# Designing a Minibinder for a Hemerythrin-like Protein

The target, a hemerythrin-like iron-binding protein from Fusibacter: MIWDESLAVGNEIIDHQHQQLFSIATQLETLFEAYSETDDNYDEIIRILIKLHLYTMKHFEAEEKILEAVDFPGLAMHKKEHQRFILFLERIKVEAIETDRYQTLLDLLAYVVNWIMSHVKGTDSAYVPYLPCEVKL

The 64-residue starting binder: RRSKEAQAAKNALIQLIKSRKLSGAGVRFIQKTIDFFFDDDDDDDDDDFTPEELVELVARIIAR

Predicted structure:
Amino acid sequence: MIWDESLAVGNEIIDHQHQQLFSIATQLETLFEAYSETDDNYDEIIRILIKLHLYTMKHFEAEEKILEAVDFPGLAMHKKEHQRFILFLERIKVEAIETDRYQTLLDLLAYVVNWIMSHVKGTDSAYVPYLPCEVKL
Amino acid sequence: RRSKEAQAAKNALIQLIKSRKLSGAGVRFIQKTIDFFFDDDDDDDDDDFTPEELVELVARIIAR
């Protein structure tokens, strides 16, 4: 999963946090591609799961505050997408990481990558016109 | 010397291990969290997150 400047929404805080989320998603992809039943990858899965929780909580809070400040009319629906992602992360049980590790990692990767791309490229594009930015022409 | 908030958070995580009936997976999860975020060698946790936020998150994760 590779960050591209065309994904930028034009806000320094949001764009930095989106790049952090892309970095975490890339770590998941790398871990999944290198997955082996004989490797001790437990530590890395735990680290990524904690980072996903922390970084998304901070990002969603910051993004929602910015959208509220500009009176983005789609804020309520935007918050629901954020809540859906948080609920997904909260359903990942730590026991599953030990008892069903491959499937847990696959489920995490598939959801996170798809959600981040859909949210950043699709959903977030709706608020770009409301952000403070320079006038063109 | 050492942040009292960070030490209190580390102690709270240790108390979760002692006071809750956790699976082996739950214990290992908490131990790894301590290792990742409260070791003096860890550079990640200074800026974006308070120790209290991490404790609250961990408690929610293991309670499910």

The site was largely helical, with the target's I46, I50, L54 and V94 forming a hydrophobic patch bordered by charged residues such as D43, K58 and E98. The binder met it with its second and third helices and nearby loops. All structures and binding outcomes here were computed, and none was measured in an assay.

Each variant was built on the current lead, initially the starting binder, and compared with it. Residues are the binder's unless assigned to the target.

## Variant 1

The first variant combined R28G, F37Y, F49E and R64K. R28 had formed a salt bridge with target E98, F37 had touched target I50, F49 had rested on target L54, Y55 and K58, and R64 had hydrogen-bonded to the backbone of target E90. Binding was predicted to weaken, and no reliable pose emerged. Losing a salt bridge and charging a hydrophobic contact were both plausible causes.

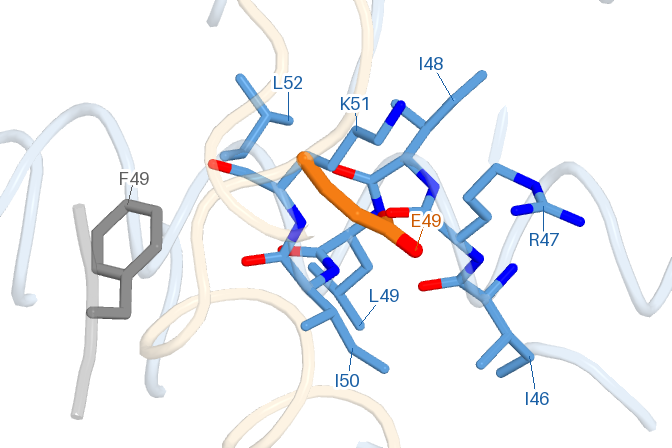
F49E overlaid on the earlier pose near target I46 to L52, with the old side chain gray, the new one orange and target residues blue. Dashes in these pictures mark polar contacts in a single prediction; the discussion ignores those that don't recur across predictions.

## Variant 2

A25S and T33K changed an alanine lying against target V94, E95 and E98 and a threonine touching target I50. The modelled interface deteriorated, leaving the binder's placement uncertain. A long, charged lysine may have suited the isoleucine surface poorly, although the serine could also have contributed.

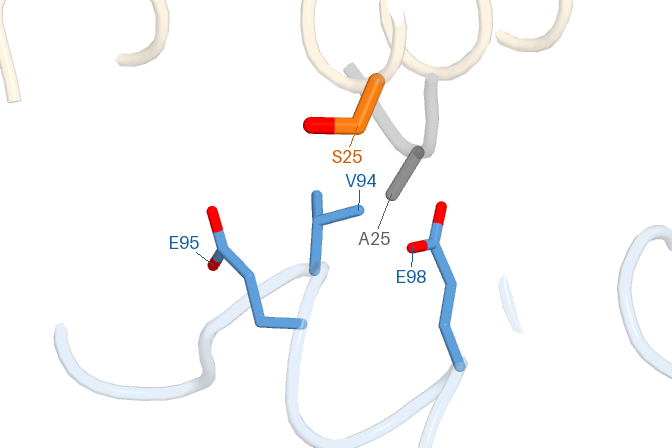
A25S with target V94, E95 and E98.

## Variant 3

I61L moved the branch point of a third-helix side chain that packed against target H53. Predicted binding was essentially unchanged, so the starting binder remained the lead. Leucine kept the histidine contact, suggesting that either isomer fitted.

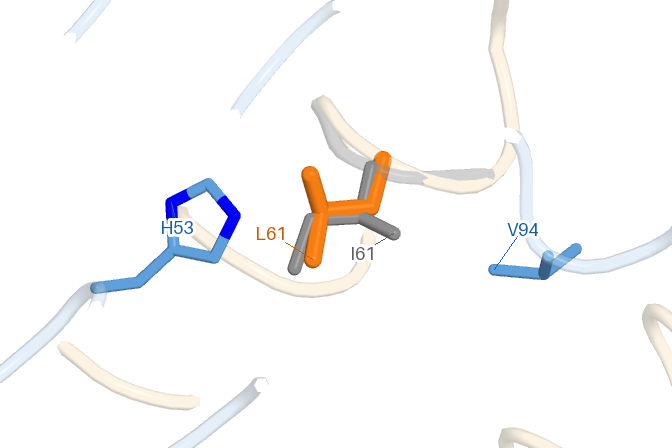
I61L beside target H53 and V94.

## Variant 4

F29I and L57M altered the hydrophobic center. F29 had contacted target I46, I50 and V94 and made a backbone hydrogen bond to target Y42, while L57 had lain on target H53 and L54. This variant was predicted to bind more weakly and had no dependable pose. Both replacements were nonpolar, so shape probably mattered in at least one position.

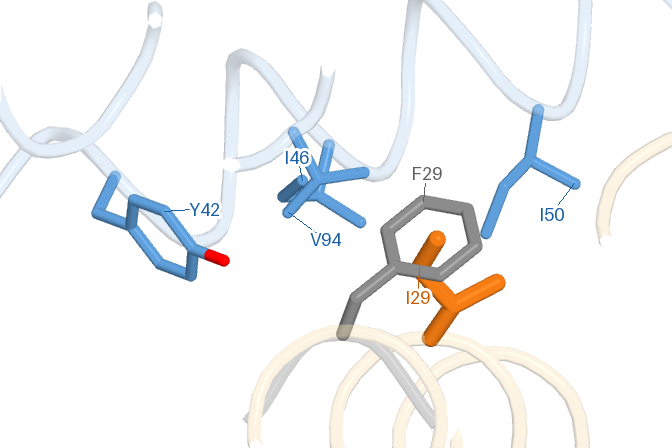
F29I among target Y42, I46, I50 and V94.

## Variant 5

F36E and F37R put charges in place of adjacent rings, the first touching target D43, I46 and R47 and the second target I50. The modelled interface deteriorated, and the binder could not be placed with confidence. Charged groups probably made poor cover for the target's isoleucines, since burying them means stripping away water.

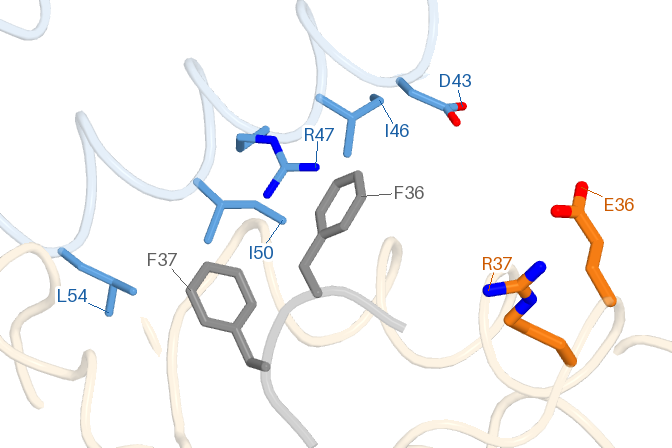
F36E and F37R overlaid on the earlier pose, with target D43, I46, R47, I50 and L54.

## Variant 6

Next came G26P, R28A, F49H and R60Q. G26 had grazed target V94, F49 had covered target L54, Y55 and K58, and R28 and R60 had paired with target E98 and E90, respectively. Weaker binding was predicted, with no clear pose. Proline can distort a helix, and both salt bridges were removed, but these effects could not be separated.

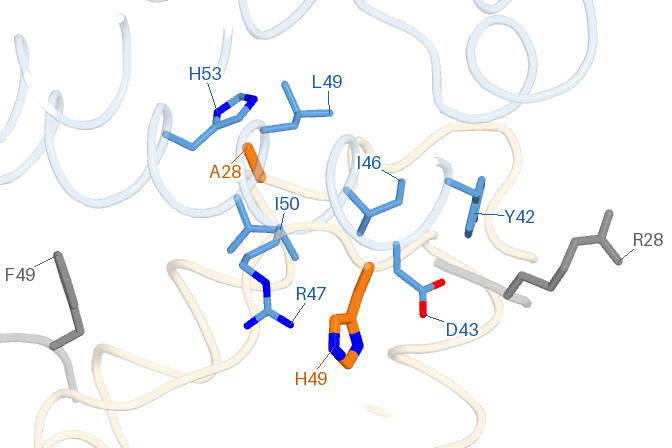
F49H and R28A overlaid on the earlier pose near target Y42, I46, I50 and H53.

## Variant 7

R64H replaced the terminal arginine, which lay against target E90 and hydrogen-bonded to its backbone. The modelled interface neither improved nor deteriorated, and the lead stood. Histidine only brushed target E90 and K93, so the hydrogen bond appeared dispensable.

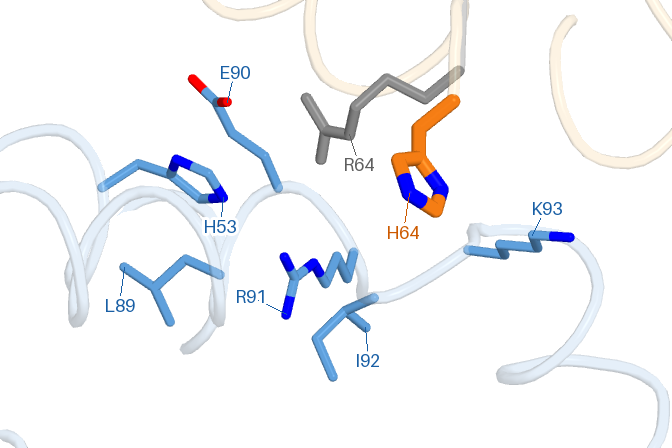
R64H near target H53 and L89 to K93.

## Variant 8

F36L and F37Y revisited the rings over target D43, I46, R47 and I50. The variant was predicted to bind more tightly and became the current lead. L36 touched target I46 and R47, and Y37 kept target I50. L54 and L57 also reached that isoleucine, while F29 left it and F49 left target K58. Repacking of the hydrophobic patch may explain the gain, though neither mutation was tested alone.

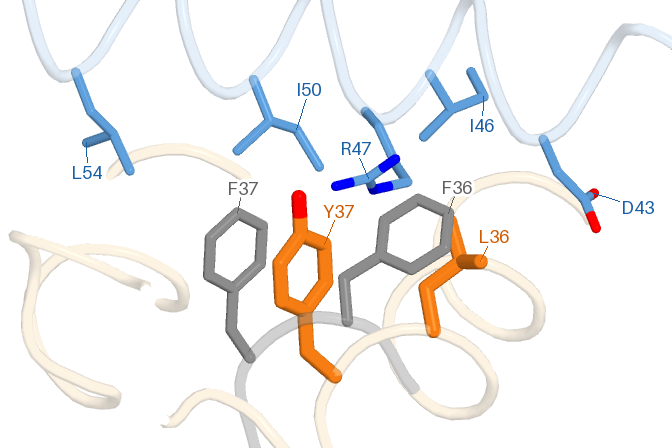
F36L and F37Y with target D43, I46, R47, I50 and L54.

## Variant 9

D47E lengthened an acidic loop residue that had no stable contact with the target. Predicted binding stayed about the same, and the mutation was not kept. Glutamate likewise found no lasting partner.

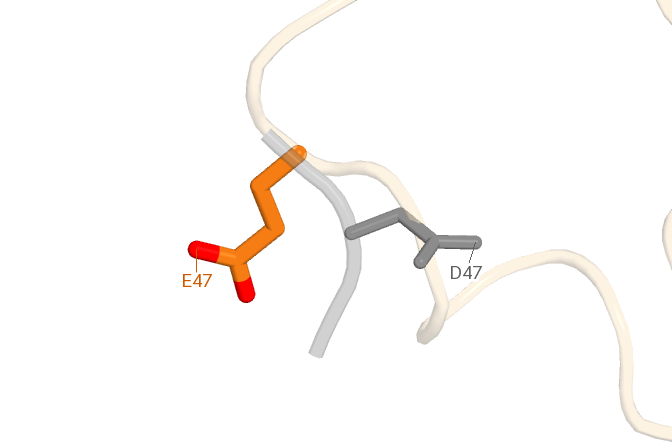
D47E, with no target residue close enough to be drawn.

## Variant 10

F29Y added a hydroxyl to the ring on target I46 and V94, and E53Q neutralized the partner of target K58. The pair was predicted to bind more weakly. Y29 added contact with target I50, but Q53 only skimmed target L54 and E61. D48 lost a hydrogen bond to target Q20, and F49 left target Y55. The missing salt bridge or a poorly accommodated hydroxyl could have been responsible.

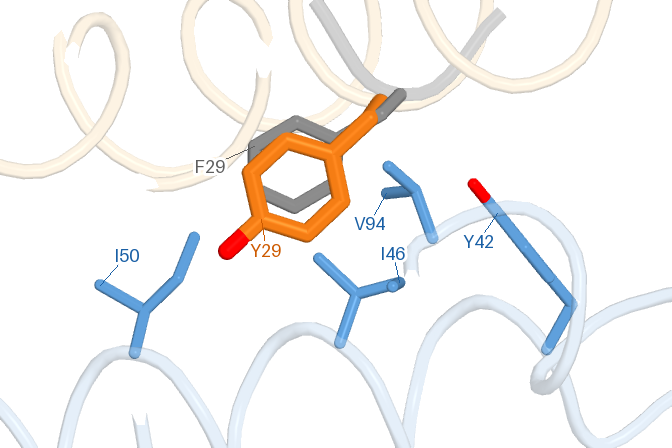
F29Y with target Y42, I46, I50 and V94.

## Variant 11

K32R exchanged a second-helix lysine that packed on target Y42 and formed a salt bridge with target D43. The modelled interface improved, making this the current lead. R32 retained the tyrosine contact but not the salt bridge. F29 regained target I50, L57 traded target I50 for target M57, and F49 lost target Y55. Arginine's flat guanidinium group may have suited the aromatic neighbor, but the contacts did not clearly explain the gain.

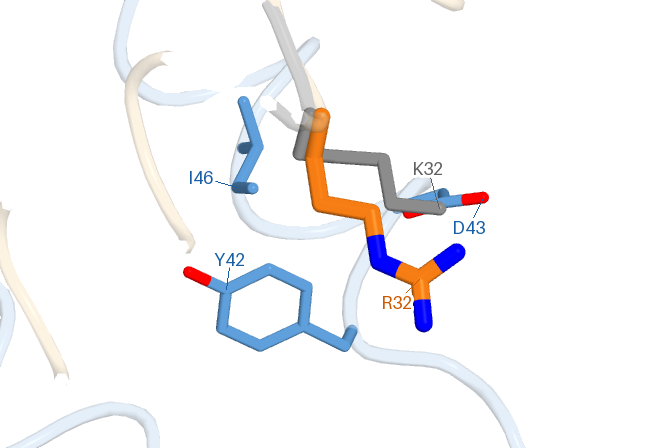
K32R beside target Y42, D43 and I46.

## Variant 12

R28K, R32E, Y37F and L57Q were introduced together. Both arginines had touched target Y42, with R28 also bridging to target E98. Y37 had met target I50, and L57 target H53, L54 and M57. Predicted binding was much weaker, and the pose shifted. K28 kept the salt bridge and F37 its contact, but K28 lay near target R101 and E32 near target D43. Repulsion between these like charges probably contributed, as may the polar Q57, which lost target M57.

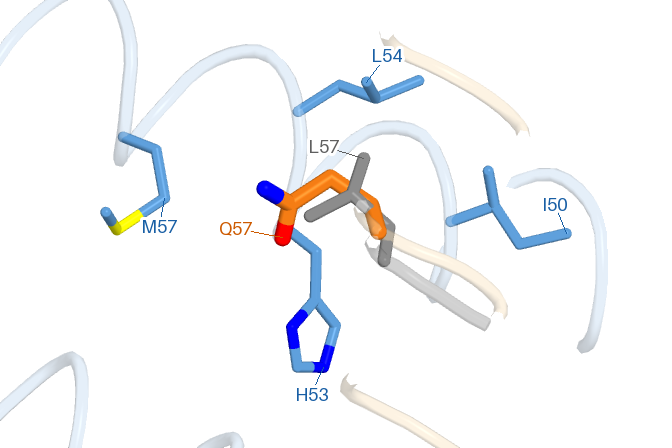
L57Q with target I50, H53, L54 and M57.

## Variant 13

L36F restored a ring over target D43, I46 and R47, while I61V shortened a residue then touching target L49, I50 and H53. The modelled interface deteriorated. F36 kept the same neighbors, whereas V61 made only glancing contact with target H53 and V94. Valine may have been too short, or leucine may have fitted position 36 better.

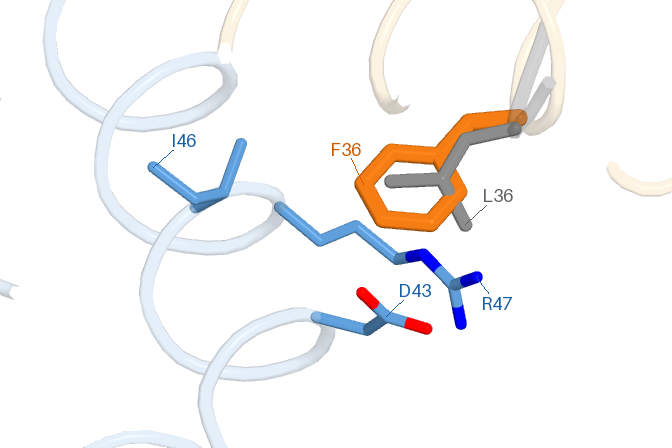
L36F against target D43, I46 and R47.

## Variant 14

G26F enlarged the glycine skirting target V94, and R32M removed the charge beside target Y42. The variant was predicted to bind far more weakly, without a trustworthy pose. A bulky ring may have crowded the interface, and methionine could not complement the nearby target D43.

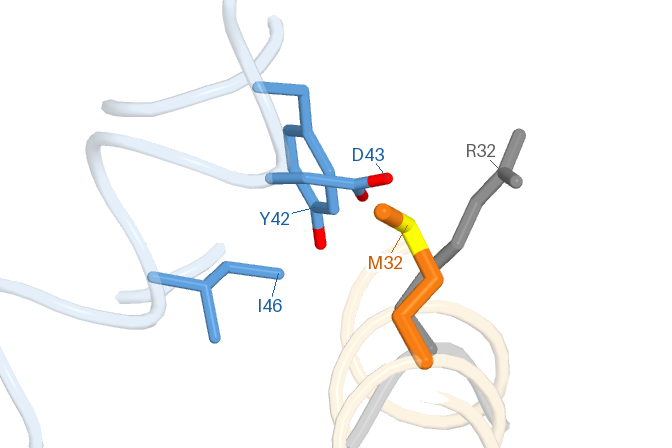
R32M overlaid on the earlier pose, with target Y42, D43 and I46.

## Variant 15

I61L returned, this time with I62V. I61 had contacted target L49, I50 and H53, while I62 had no persistent partner. Tighter binding was predicted, and the variant became the current lead. L61 kept only target H53, and V62 made no stable contact. F49 recovered target Y55, L57 target I50, and R64 its hydrogen bond to target E90, although other contacts lapsed. Because I61L alone had been neutral earlier, the gain may have depended on I62V or on the intervening mutations.

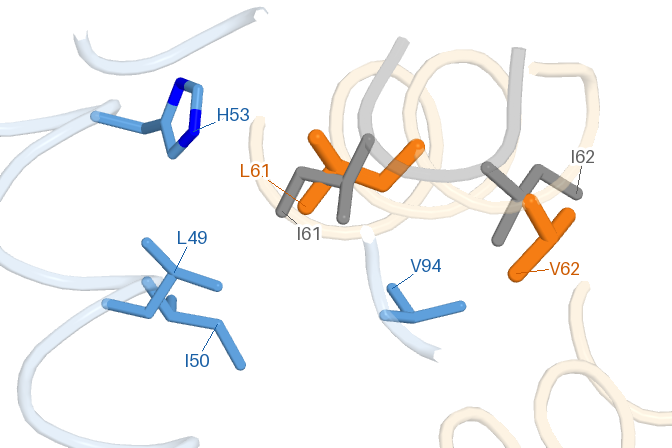
I61L and I62V near target L49, I50, H53 and V94.

## Variant 16

This variant carried K4P, K10R, G26A and L36I. The first-helix lysines had no steady target contacts, G26 had grazed target V94, and L36 then touched target D43 and I46. The modelled interface improved, and all four mutations were kept. P4 and R10 stayed off the interface, A26 brushed target E95, and I36 added target R47. F29 exchanged target I50 for target I97, R32 reached target I46, and L61 reached target V94. Alanine may have steadied the helix, or isoleucine may have packed better, but neither effect was isolated.

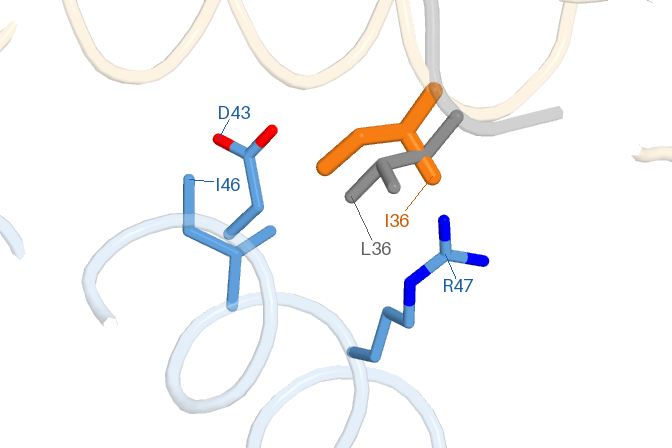
L36I with target D43, I46 and R47.

## What the target favors

Variant 16 was the best design, with a confidently modelled interface and far tighter predicted binding than the start. It carried K4P, K10R, G26A, K32R, F36I, F37Y, I61L and I62V.

Its sequence: RRSPEAQAARNALIQLIKSRKLSGAAVRFIQRTIDIYFDDDDDDDDDDFTPEELVELVARLVAR

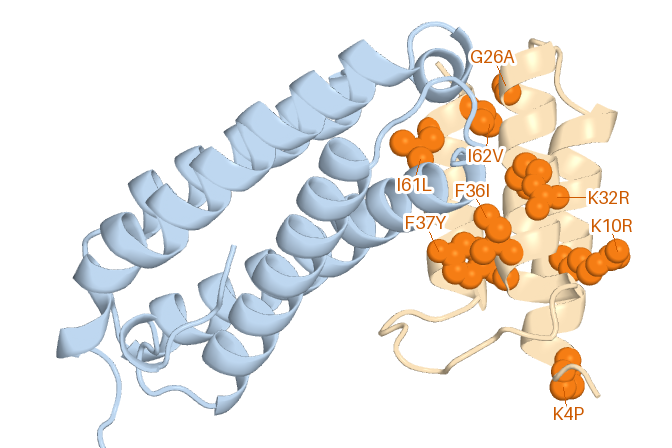
The final complex, with the target pale blue, the binder pale orange and side chains differing from the start as orange spheres.

The predictions favor a hydrophobic center on the binder. F29 covered target I46, V94 and I97, a branched aliphatic residue at 36 lay on target I46, and Y37, F49, L54 and L57 surrounded target I50. F49 and L57 also covered target L54, while leucine at 61 met target H53.

Around that center, they favor complementary charges: R28 for target E98, arginine at 32 for target Y42 and D43, and E53 for target K58. Small residues suited positions 25 and 26, and positions 47 and 64 tolerated the changes tried.

The predictions argue against charges on the hydrophobic patch, an acid near target D43, and proline or a bulky ring at 26. These cautions remain inferences, since each came from a variant with several mutations.